# Editing a minibinder against ribosome-binding factor A

The target is ribosome-binding factor A from Actinomycetota: MSEPNQRMRRVNSIVRAILAREVEMLDDARLNLVSITGVDTAPNLRTATVYLSALDMSGIDEVVDTLNSNTHRFQAVLGREVRMKYTPVLTFEADPAVISAERIERLLRDLGEEE

The starting design is a 67-residue minibinder: SLIDEIIRTYKREMPQLLAIEIDKLKRAMATGDGGEADRLERQAQTVFAMETTLYNTVTYIVRKLLA

This is the structural model for those sequences.
């Protein structure tokens, strides 16, 4: 019997891989070079958070909004391809580790303007 | 343009690489043999790390061409 931590790593890995494939298959220029950097699925399988990076992180909010408006497509694919008790409700978010360099540069610029 | 071709090639190749990883992960989830499941997951993680490296390389090249 697998340990719960190992089971959840496998769930996170398969969800990440399937969603990454589906994002690359979308014909939407706003989603060019969007990468899923991680998935965090709740142990009860009812919810999952999906982390993103994109070529242009200044436009990441639009990418997040676009993907969150399409969650039904992604949930349908998961339900077809993976045997899970529940198909999790997906929330897409910008990966905070990827954002930080741009945000730090912007914050420093704004502080310089105050002077 | 060269940037368009780089993006087109990446979008063509990435689903194929992910399909291989998906198959390995599906087998690992179905395996009743924990040792075999661990082996398959490690192989998939290696492929996934290579995919991440490819994405970062393509992104770096595109950013340099736009600068």
């Amino acid at each position: 019997m697998s340990e719960p931590n190992q089971r959840m790593r496998r769930v996170n890995s398969i969800v990440r891989a399937i969603l990454a494939r589906e994002v690359e298959m979308l014909d939407d220029a706003r989603l060019n070079l969007v990468s899923i950097t991680g998935v965090d699925t709740a142990p009860n399988l009812r919810t999952a958070t999906v982390y993103l990076s994109a070529l242009d992180m200044s436009g990441i909010d639009e990418v997040v909004d676009t993907l969150n408006s399409n969650t039904h497509r992604f949930q349908a694919v998961l339900g077809r391809e993976v045997r899970m008790k529940y198909t999790p409700v997906l929330t897409f978010e910008a990966d905070p580790a990827v954002i930080s360099a741009e945000r730090i540069e912007r914050l420093l610029r704004d502080l310089g303007e105050e002077e | 343009s060269l940037i368009d071709e780089i993006i087109r090639t990446y979008k063509r190749e990435m689903p194929q690489l992910l399909a291989i990883e998906i198959d390995k992960l599906k087998r690992a989830m179905a395996t009743g043999d924990g040792g075999e499941a661990d082996r398959l997951e490690r192989q998939a993680q290696t492929v996934f790390a290579m995919e991440t490296t490819l994405y970062n390389t393509v992104t770096y090249i595109v950013r340099k061409l736009l600068a």

At the site, a target helix presents Ile14, Ala17, Ile18 and Ala20 among the charged Arg16, Arg21 and Glu24. Nearby are the target's loop residues Leu33 and Leu55, and a strand carrying Ser35. The binder meets this surface with two helices.

All structures and binding effects here are computed, and none has been measured. Each step edits the reference, the best binder so far, and is compared with it.

## Step 1: Thr31Ile

The Thr31Ile variant is predicted to bind far less tightly than the reference. Binder Thr31, late in the first helix, has no steady target contact, yet with isoleucine the complex cannot be placed reliably. The contacts do not explain this loss.

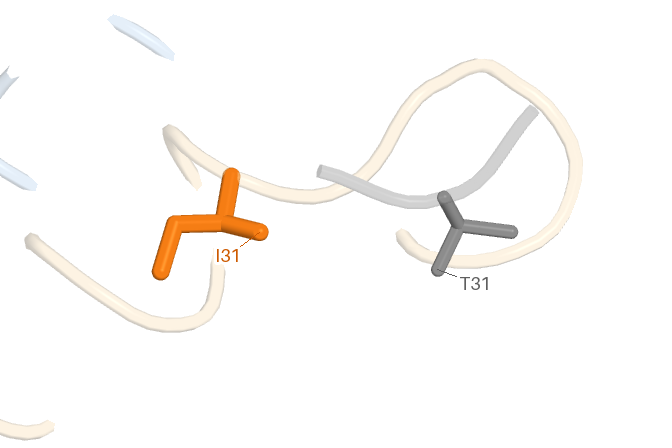
Thr31Ile on the reference pose, with old side chain gray and new orange; target residues, blue in these close-ups, are too distant to appear. Throughout, dashed lines are the polar contacts of just the one model drawn; only those that persist from model to model count as bonds in the text.

## Step 2: Lys11Phe/Leu25Tyr

For Lys11Phe/Leu25Tyr, predicted affinity is much lower. In the first helix, binder Lys11 forms a salt bridge with target Glu24 and a hydrogen bond to its backbone, while binder Leu25 rests against target Ser13 and Ile14. The variant has no dependable binding position. Phenylalanine cannot make lysine's polar bonds and tyrosine may crowd its neighbors, so either edit could be responsible.

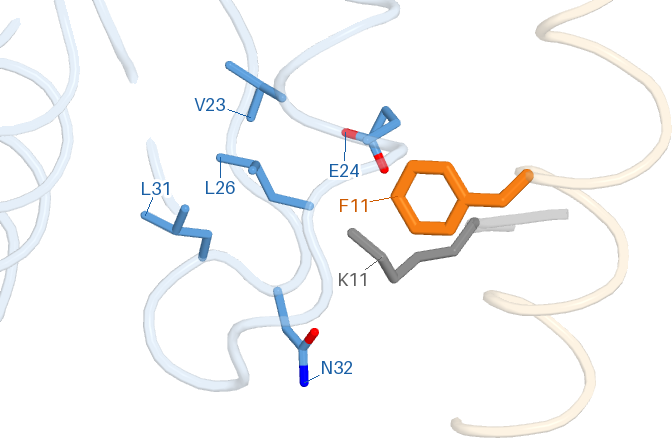
Lys11Phe on the reference pose, near target Val23, Glu24 and Asn32.

## Step 3: Ile7Leu/Phe48Tyr

The computed effect of Ile7Leu/Phe48Tyr on binding is strongly negative. Binder Ile7, in the first helix, touches target Asn32 and Leu33, and binder Phe48, in the second, lies against target Arg16. One edit moves a branch and the other adds a hydroxyl. The complex becomes uncertain, and their effects cannot be separated.

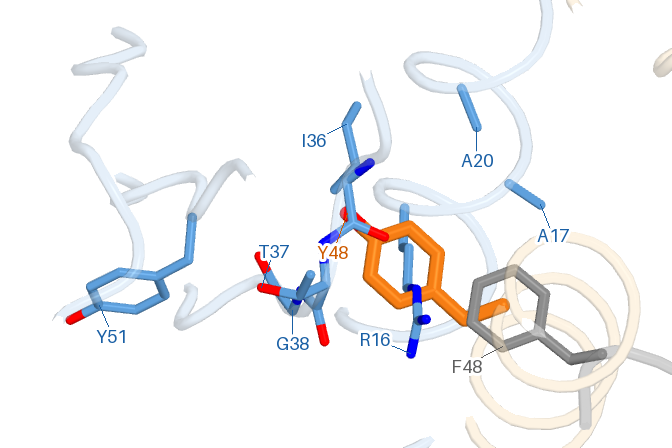
Phe48Tyr on the reference pose, near target Arg16, Ala17 and Ile36.

## Step 4: Lys11Ser/Pro15Leu

Following Lys11Ser/Pro15Leu, the binder is expected to bind much more weakly. Binder Pro15, in the first helix, contacts target Glu24 and Met25, and the variant finds no clear placement. Serine is uncharged and probably too short to replace lysine's bonds to target Glu24, though the leucine may also contribute.

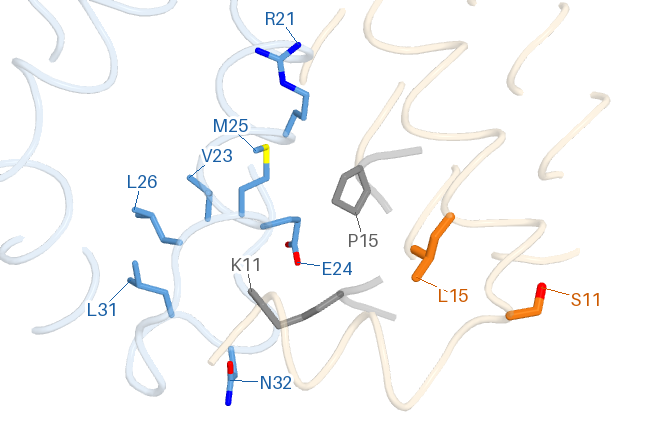
Lys11Ser/Pro15Leu on the reference pose, near target Arg21, Glu24 and Met25.

## Step 5: Lys26Ile

The binder with Lys26Ile is a far weaker predicted hit than the reference. Binder Lys26, in the first helix, lies against target Glu81 and forms a salt bridge with it. Isoleucine leaves the binding arrangement unresolved, plausibly because it offers that carboxylate no partner.

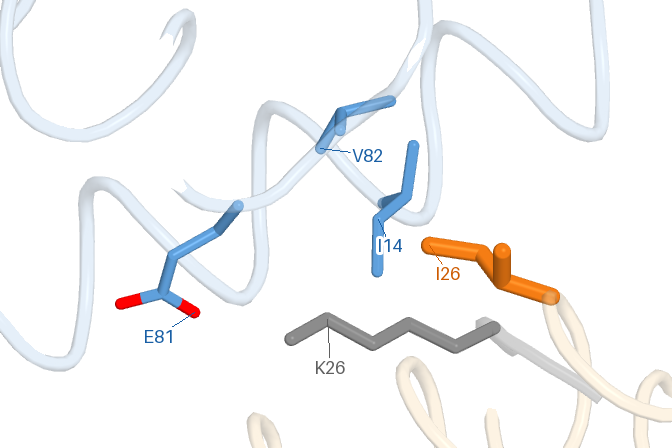
Lys26Ile on the reference pose, near target Ile14, Glu81 and Val82.

## Step 6: Pro15Met/Thr53Glu

Pro15Met/Thr53Glu gives a tighter predicted binder and becomes the reference. The pose shifts, and binder Met15 touches target Ala20 instead of Glu24 and Met25. Binder position 53, in the second helix, has no steady target contact before or after.

Binder Lys11 trades its hydrogen bond to the backbone of target Glu24 for one to Val34. Binder Arg8 gains a hydrogen bond to target Asn32, and binder Asp4 meets target Leu33 as binder Tyr10 leaves it. Replacing proline may make the helix more regular, but neither edit is tested alone.

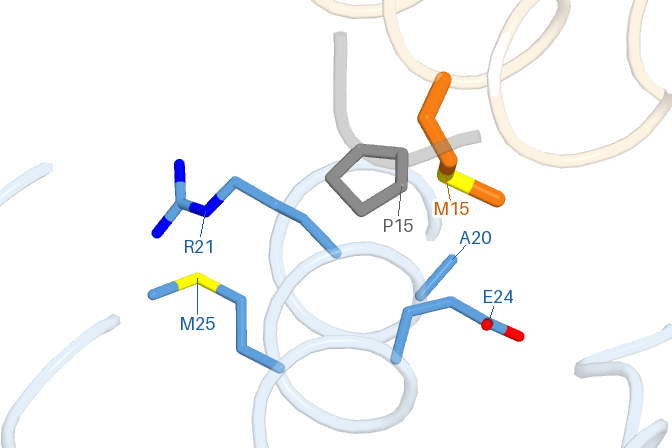
Pro15Met, with target Ala20, Arg21, Glu24 and Met25.

## Step 7: Ile7Val

The Ile7Val variant is modelled as binding more tightly, and the edit is carried forward. In the reference, binder Ile7 touches only target Leu33, whereas valine reaches both Leu33 and Leu55. Binder Leu18 also gains contact with target Ala17. A smaller hydrophobic side chain may let the helix settle more snugly.

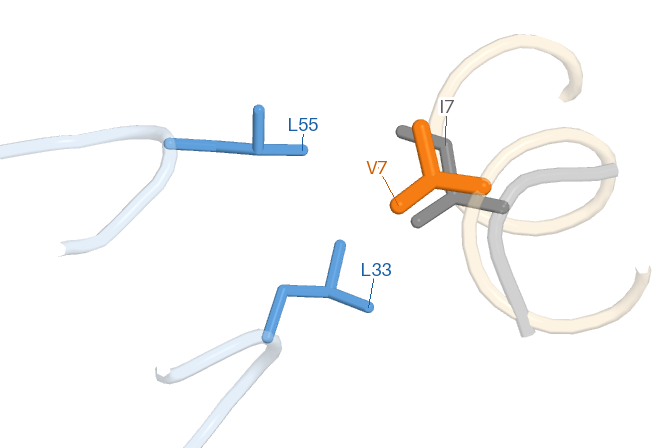
Ile7Val, with target Leu33 and Leu55.

## Step 8: Leu25Phe

With Leu25Phe, computed affinity is lower. Both side chains touch target Ile14, but binder Ile22 and Lys26 now lose that contact, and binder Lys11 loses its salt bridge to target Glu24. New contacts, including binder Ile22 with target Ile18, apparently do not compensate. The ring may be too bulky for this shared patch.

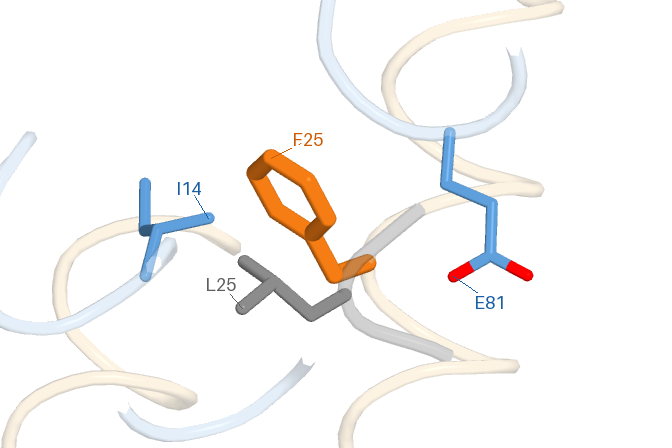
Leu25Phe, with the old binder laid onto the new pose, near target Ile14 and Glu81.

## Step 9: Phe48Trp

The predicted effect of Phe48Trp is sharply negative. In the reference, binder Phe48 lies against target Ser13, Arg16 and Ala17. With tryptophan, no reliable arrangement emerges, suggesting little room for a larger ring against the target helix.

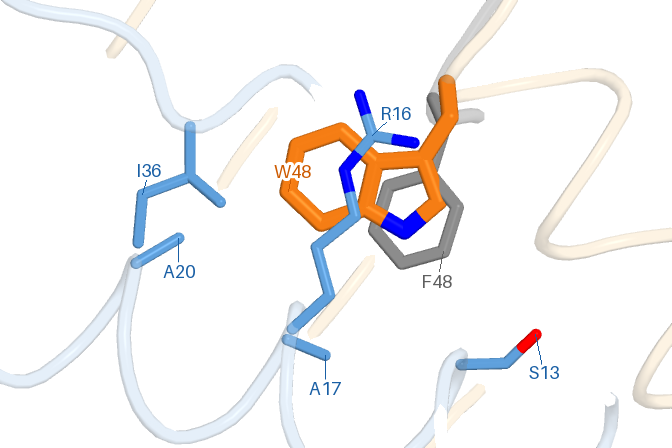
Phe48Trp, with target Ser13, Arg16, Ala17 and Ile36.

## Step 10: Asp38Asn/Tyr55Ala

After Asp38Asn/Tyr55Ala, modelled binding is far weaker. In the second helix, binder Asp38 forms a salt bridge with target Arg10. Binder Tyr55 hydrogen-bonds to the backbone of target Leu33 and touches Leu33, Ser35, Ala54 and Leu55. The edits remove a charge and a broadly contacting ring, and either loss could explain why the complex is now poorly defined.

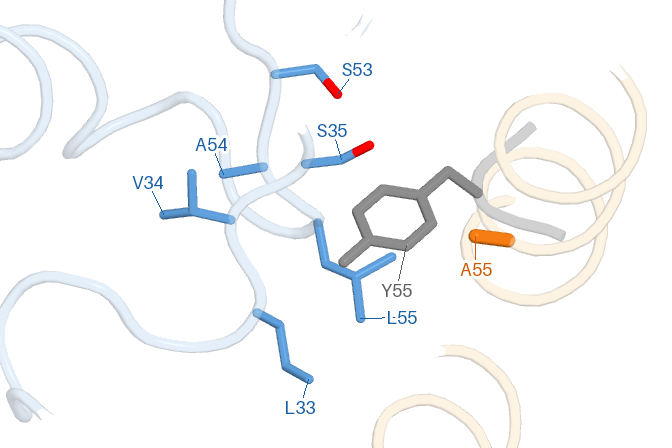
Tyr55Ala on the reference pose, near target Leu33, Ser35, Ala54 and Leu55.

## Step 11: Glu51Leu

The binder with Glu51Leu is expected to be a much weaker hit. Binder Glu51, in the second helix, hydrogen-bonds to target Ser35, and the leucine variant has no trustworthy placement. A purely hydrophobic side chain may be poorly suited to this polar spot beside the target's strand.

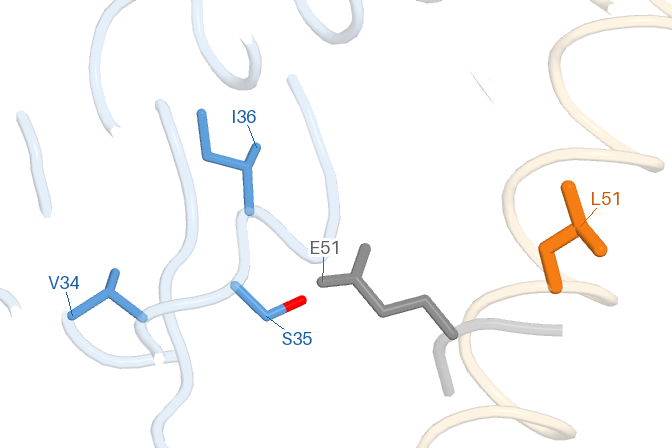
Glu51Leu on the reference pose, near target Val34, Ser35 and Ile36.

## Step 12: Asp38Glu

Asp38Glu yields a far looser predicted binder. Aspartate's salt bridge to target Arg10 gives way to glancing contact with target Gln6 and Arg10. The charge is unchanged, so the extra methylene probably puts the carboxylate out of position.

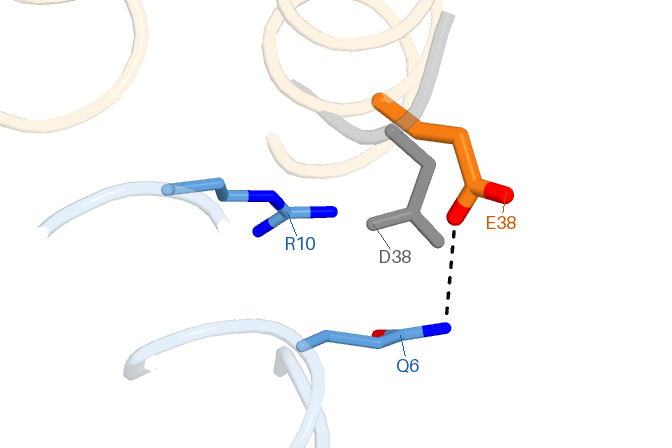
Asp38Glu, with target Gln6 and Arg10.

## Step 13: Met29Leu/Glu51Phe

The Met29Leu/Glu51Phe variant is computed to bind much less tightly. In the reference, binder Met29 of the first helix lies against target Arg10, and binder Glu51 bonds to target Ser35. The variant's position is uncertain. Another hydrophobic residue at 51 is a plausible cause, but the branched leucine at 29 may share the blame.

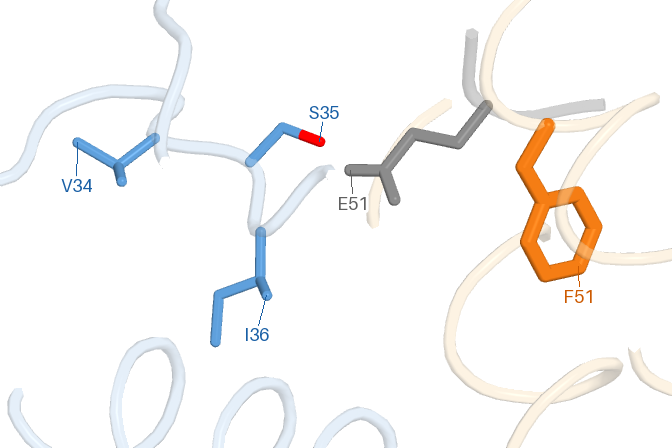
Glu51Phe on the reference pose, near target Val34, Ser35 and Ile36.

## Step 14: Met29Phe

For Met29Phe, expected affinity is far lower. Binder Met29 touches target Arg10, but with phenylalanine no convincing complex is found. A slender, flexible chain may fit here where a rigid ring cannot.

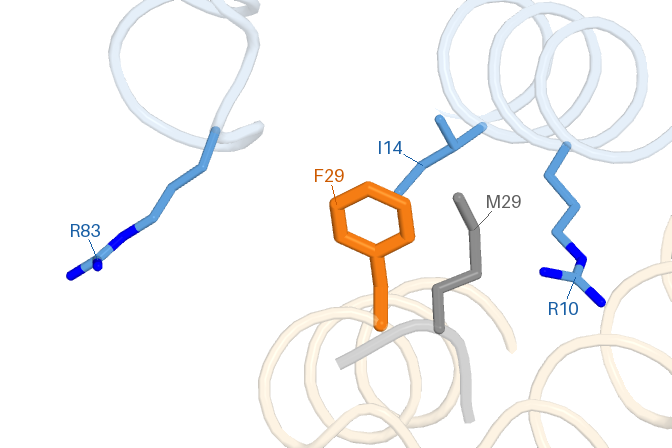
Met29Phe, with target Arg10, Ile14 and Arg83.

## Step 15: Asp38Val

The modelled effect of Asp38Val is strongly negative. Valine cannot form the salt bridge to target Arg10, and the binder's placement becomes unreliable. Together with the asparagine and glutamate variants, this suggests that both charge and length matter at position 38.

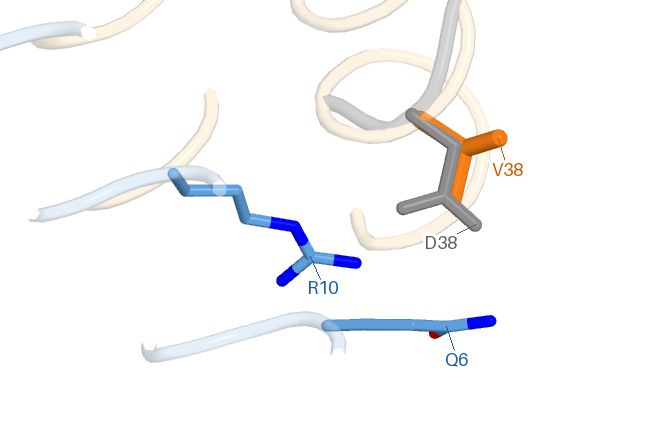
Asp38Val on the reference pose, near target Gln6 and Arg10.

## Step 16: Glu51Gln

Following Glu51Gln, the binder is predicted to bind much more strongly and becomes the reference. The hydrogen bond to target Ser35 disappears, and glutamine only grazes target Arg16.

The pose shifts. Binder Lys11 regains its bond to the backbone of target Glu24, and binder Tyr10 returns to target Leu33. Binder Val7 exchanges target Leu55 for Asn32, while binder Asp4 and Arg8 lose their contacts with target Leu33 and Asn32, respectively. The bond to target Ser35 thus appears dispensable. Unlike leucine or phenylalanine, glutamine removes the charge while staying polar, which may permit a better overall fit.

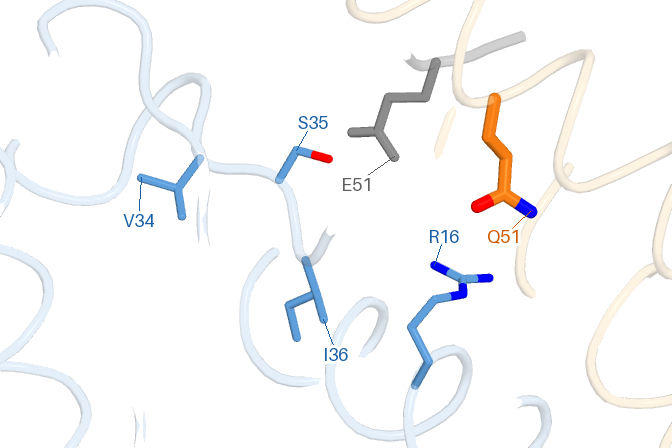
Glu51Gln, with target Arg16, Val34, Ser35 and Ile36.

## Step 17: Glu41Trp

The binder with Glu41Trp is a far weaker hit in the prediction. Binder Glu41, in the second helix, forms salt bridges with target Arg9 and Arg10. Tryptophan leaves the complex ill-defined, probably because it replaces their acidic partner with neutral bulk.

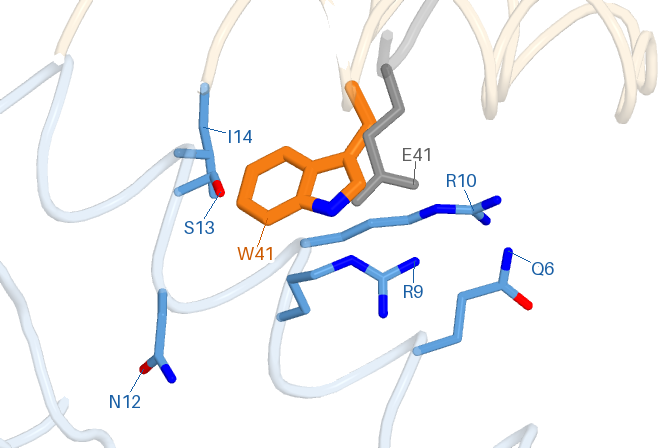
Glu41Trp on the reference pose, near target Arg9, Arg10 and Ser13.

## Step 18: Glu21Lys

Glu21Lys produces a much looser binder by computation. Binder Glu21, in the first helix, forms a salt bridge with target Arg16 and touches target Ala17. With lysine, no stable placement is identified, consistent with attraction turning into repulsion.

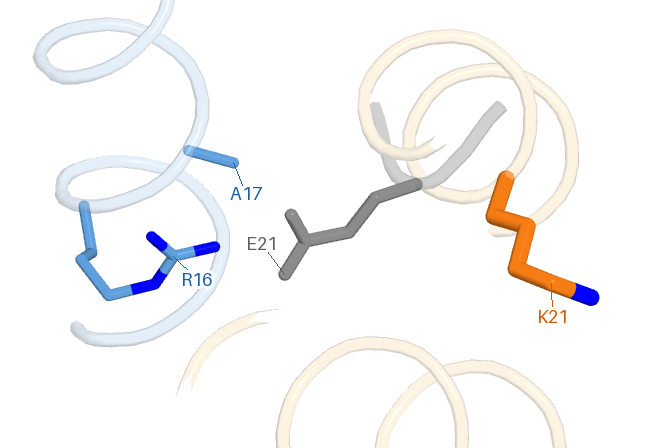
Glu21Lys on the reference pose, near target Arg16 and Ala17.

## What this target wants from a binder

The best design carries Ile7Val/Pro15Met/Glu51Gln/Thr53Glu: SLIDEIVRTYKREMMQLLAIEIDKLKRAMATGDGGEADRLERQAQTVFAMQTELYNTVTYIVRKLLA

Its interface is modelled with confidence, and its predicted binding is far better than that of the starting design.

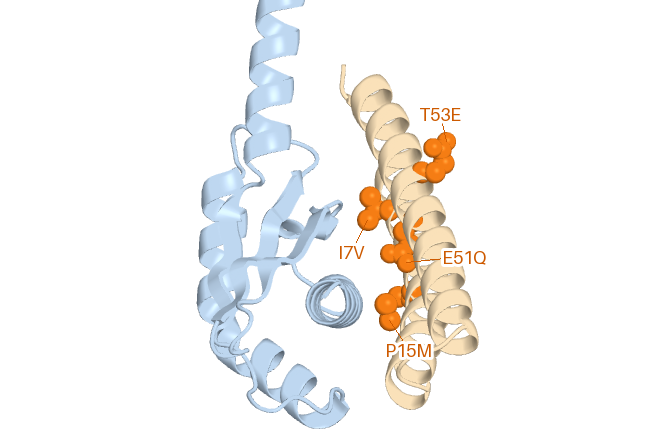
The final complex, with target pale blue, binder pale orange and side chains that differ from the start as orange spheres.

The predictions favor complementary charges. Binder Asp38 and Glu41, joined by loop residue Asp33, meet target Arg10, and Glu41 also reaches target Arg9. Binder Glu21 pairs with target Arg16, while binder Lys11 and Lys26 pair with target Glu24 and Glu81.

They also favor closely fitted hydrophobic side chains. Binder Met15, Leu18, Ile22, Leu25, Met29 and Phe48 line the target helix. Binder Val7, Tyr10, Tyr55 and Val62 gather around target Leu33, and binder Thr59, Val62 and Arg63 meet target Leu55. Position 51 does best with neutral, polar glutamine. The evidence for Lys11, Met15, Glu53 and Tyr55 comes from paired edits and is less direct.

On these predictions, avoid removing or reversing the paired charges, lengthening Asp38, placing larger rings at 25, 29 or 48, and putting hydrophobic residues at 51 or isoleucine at 31.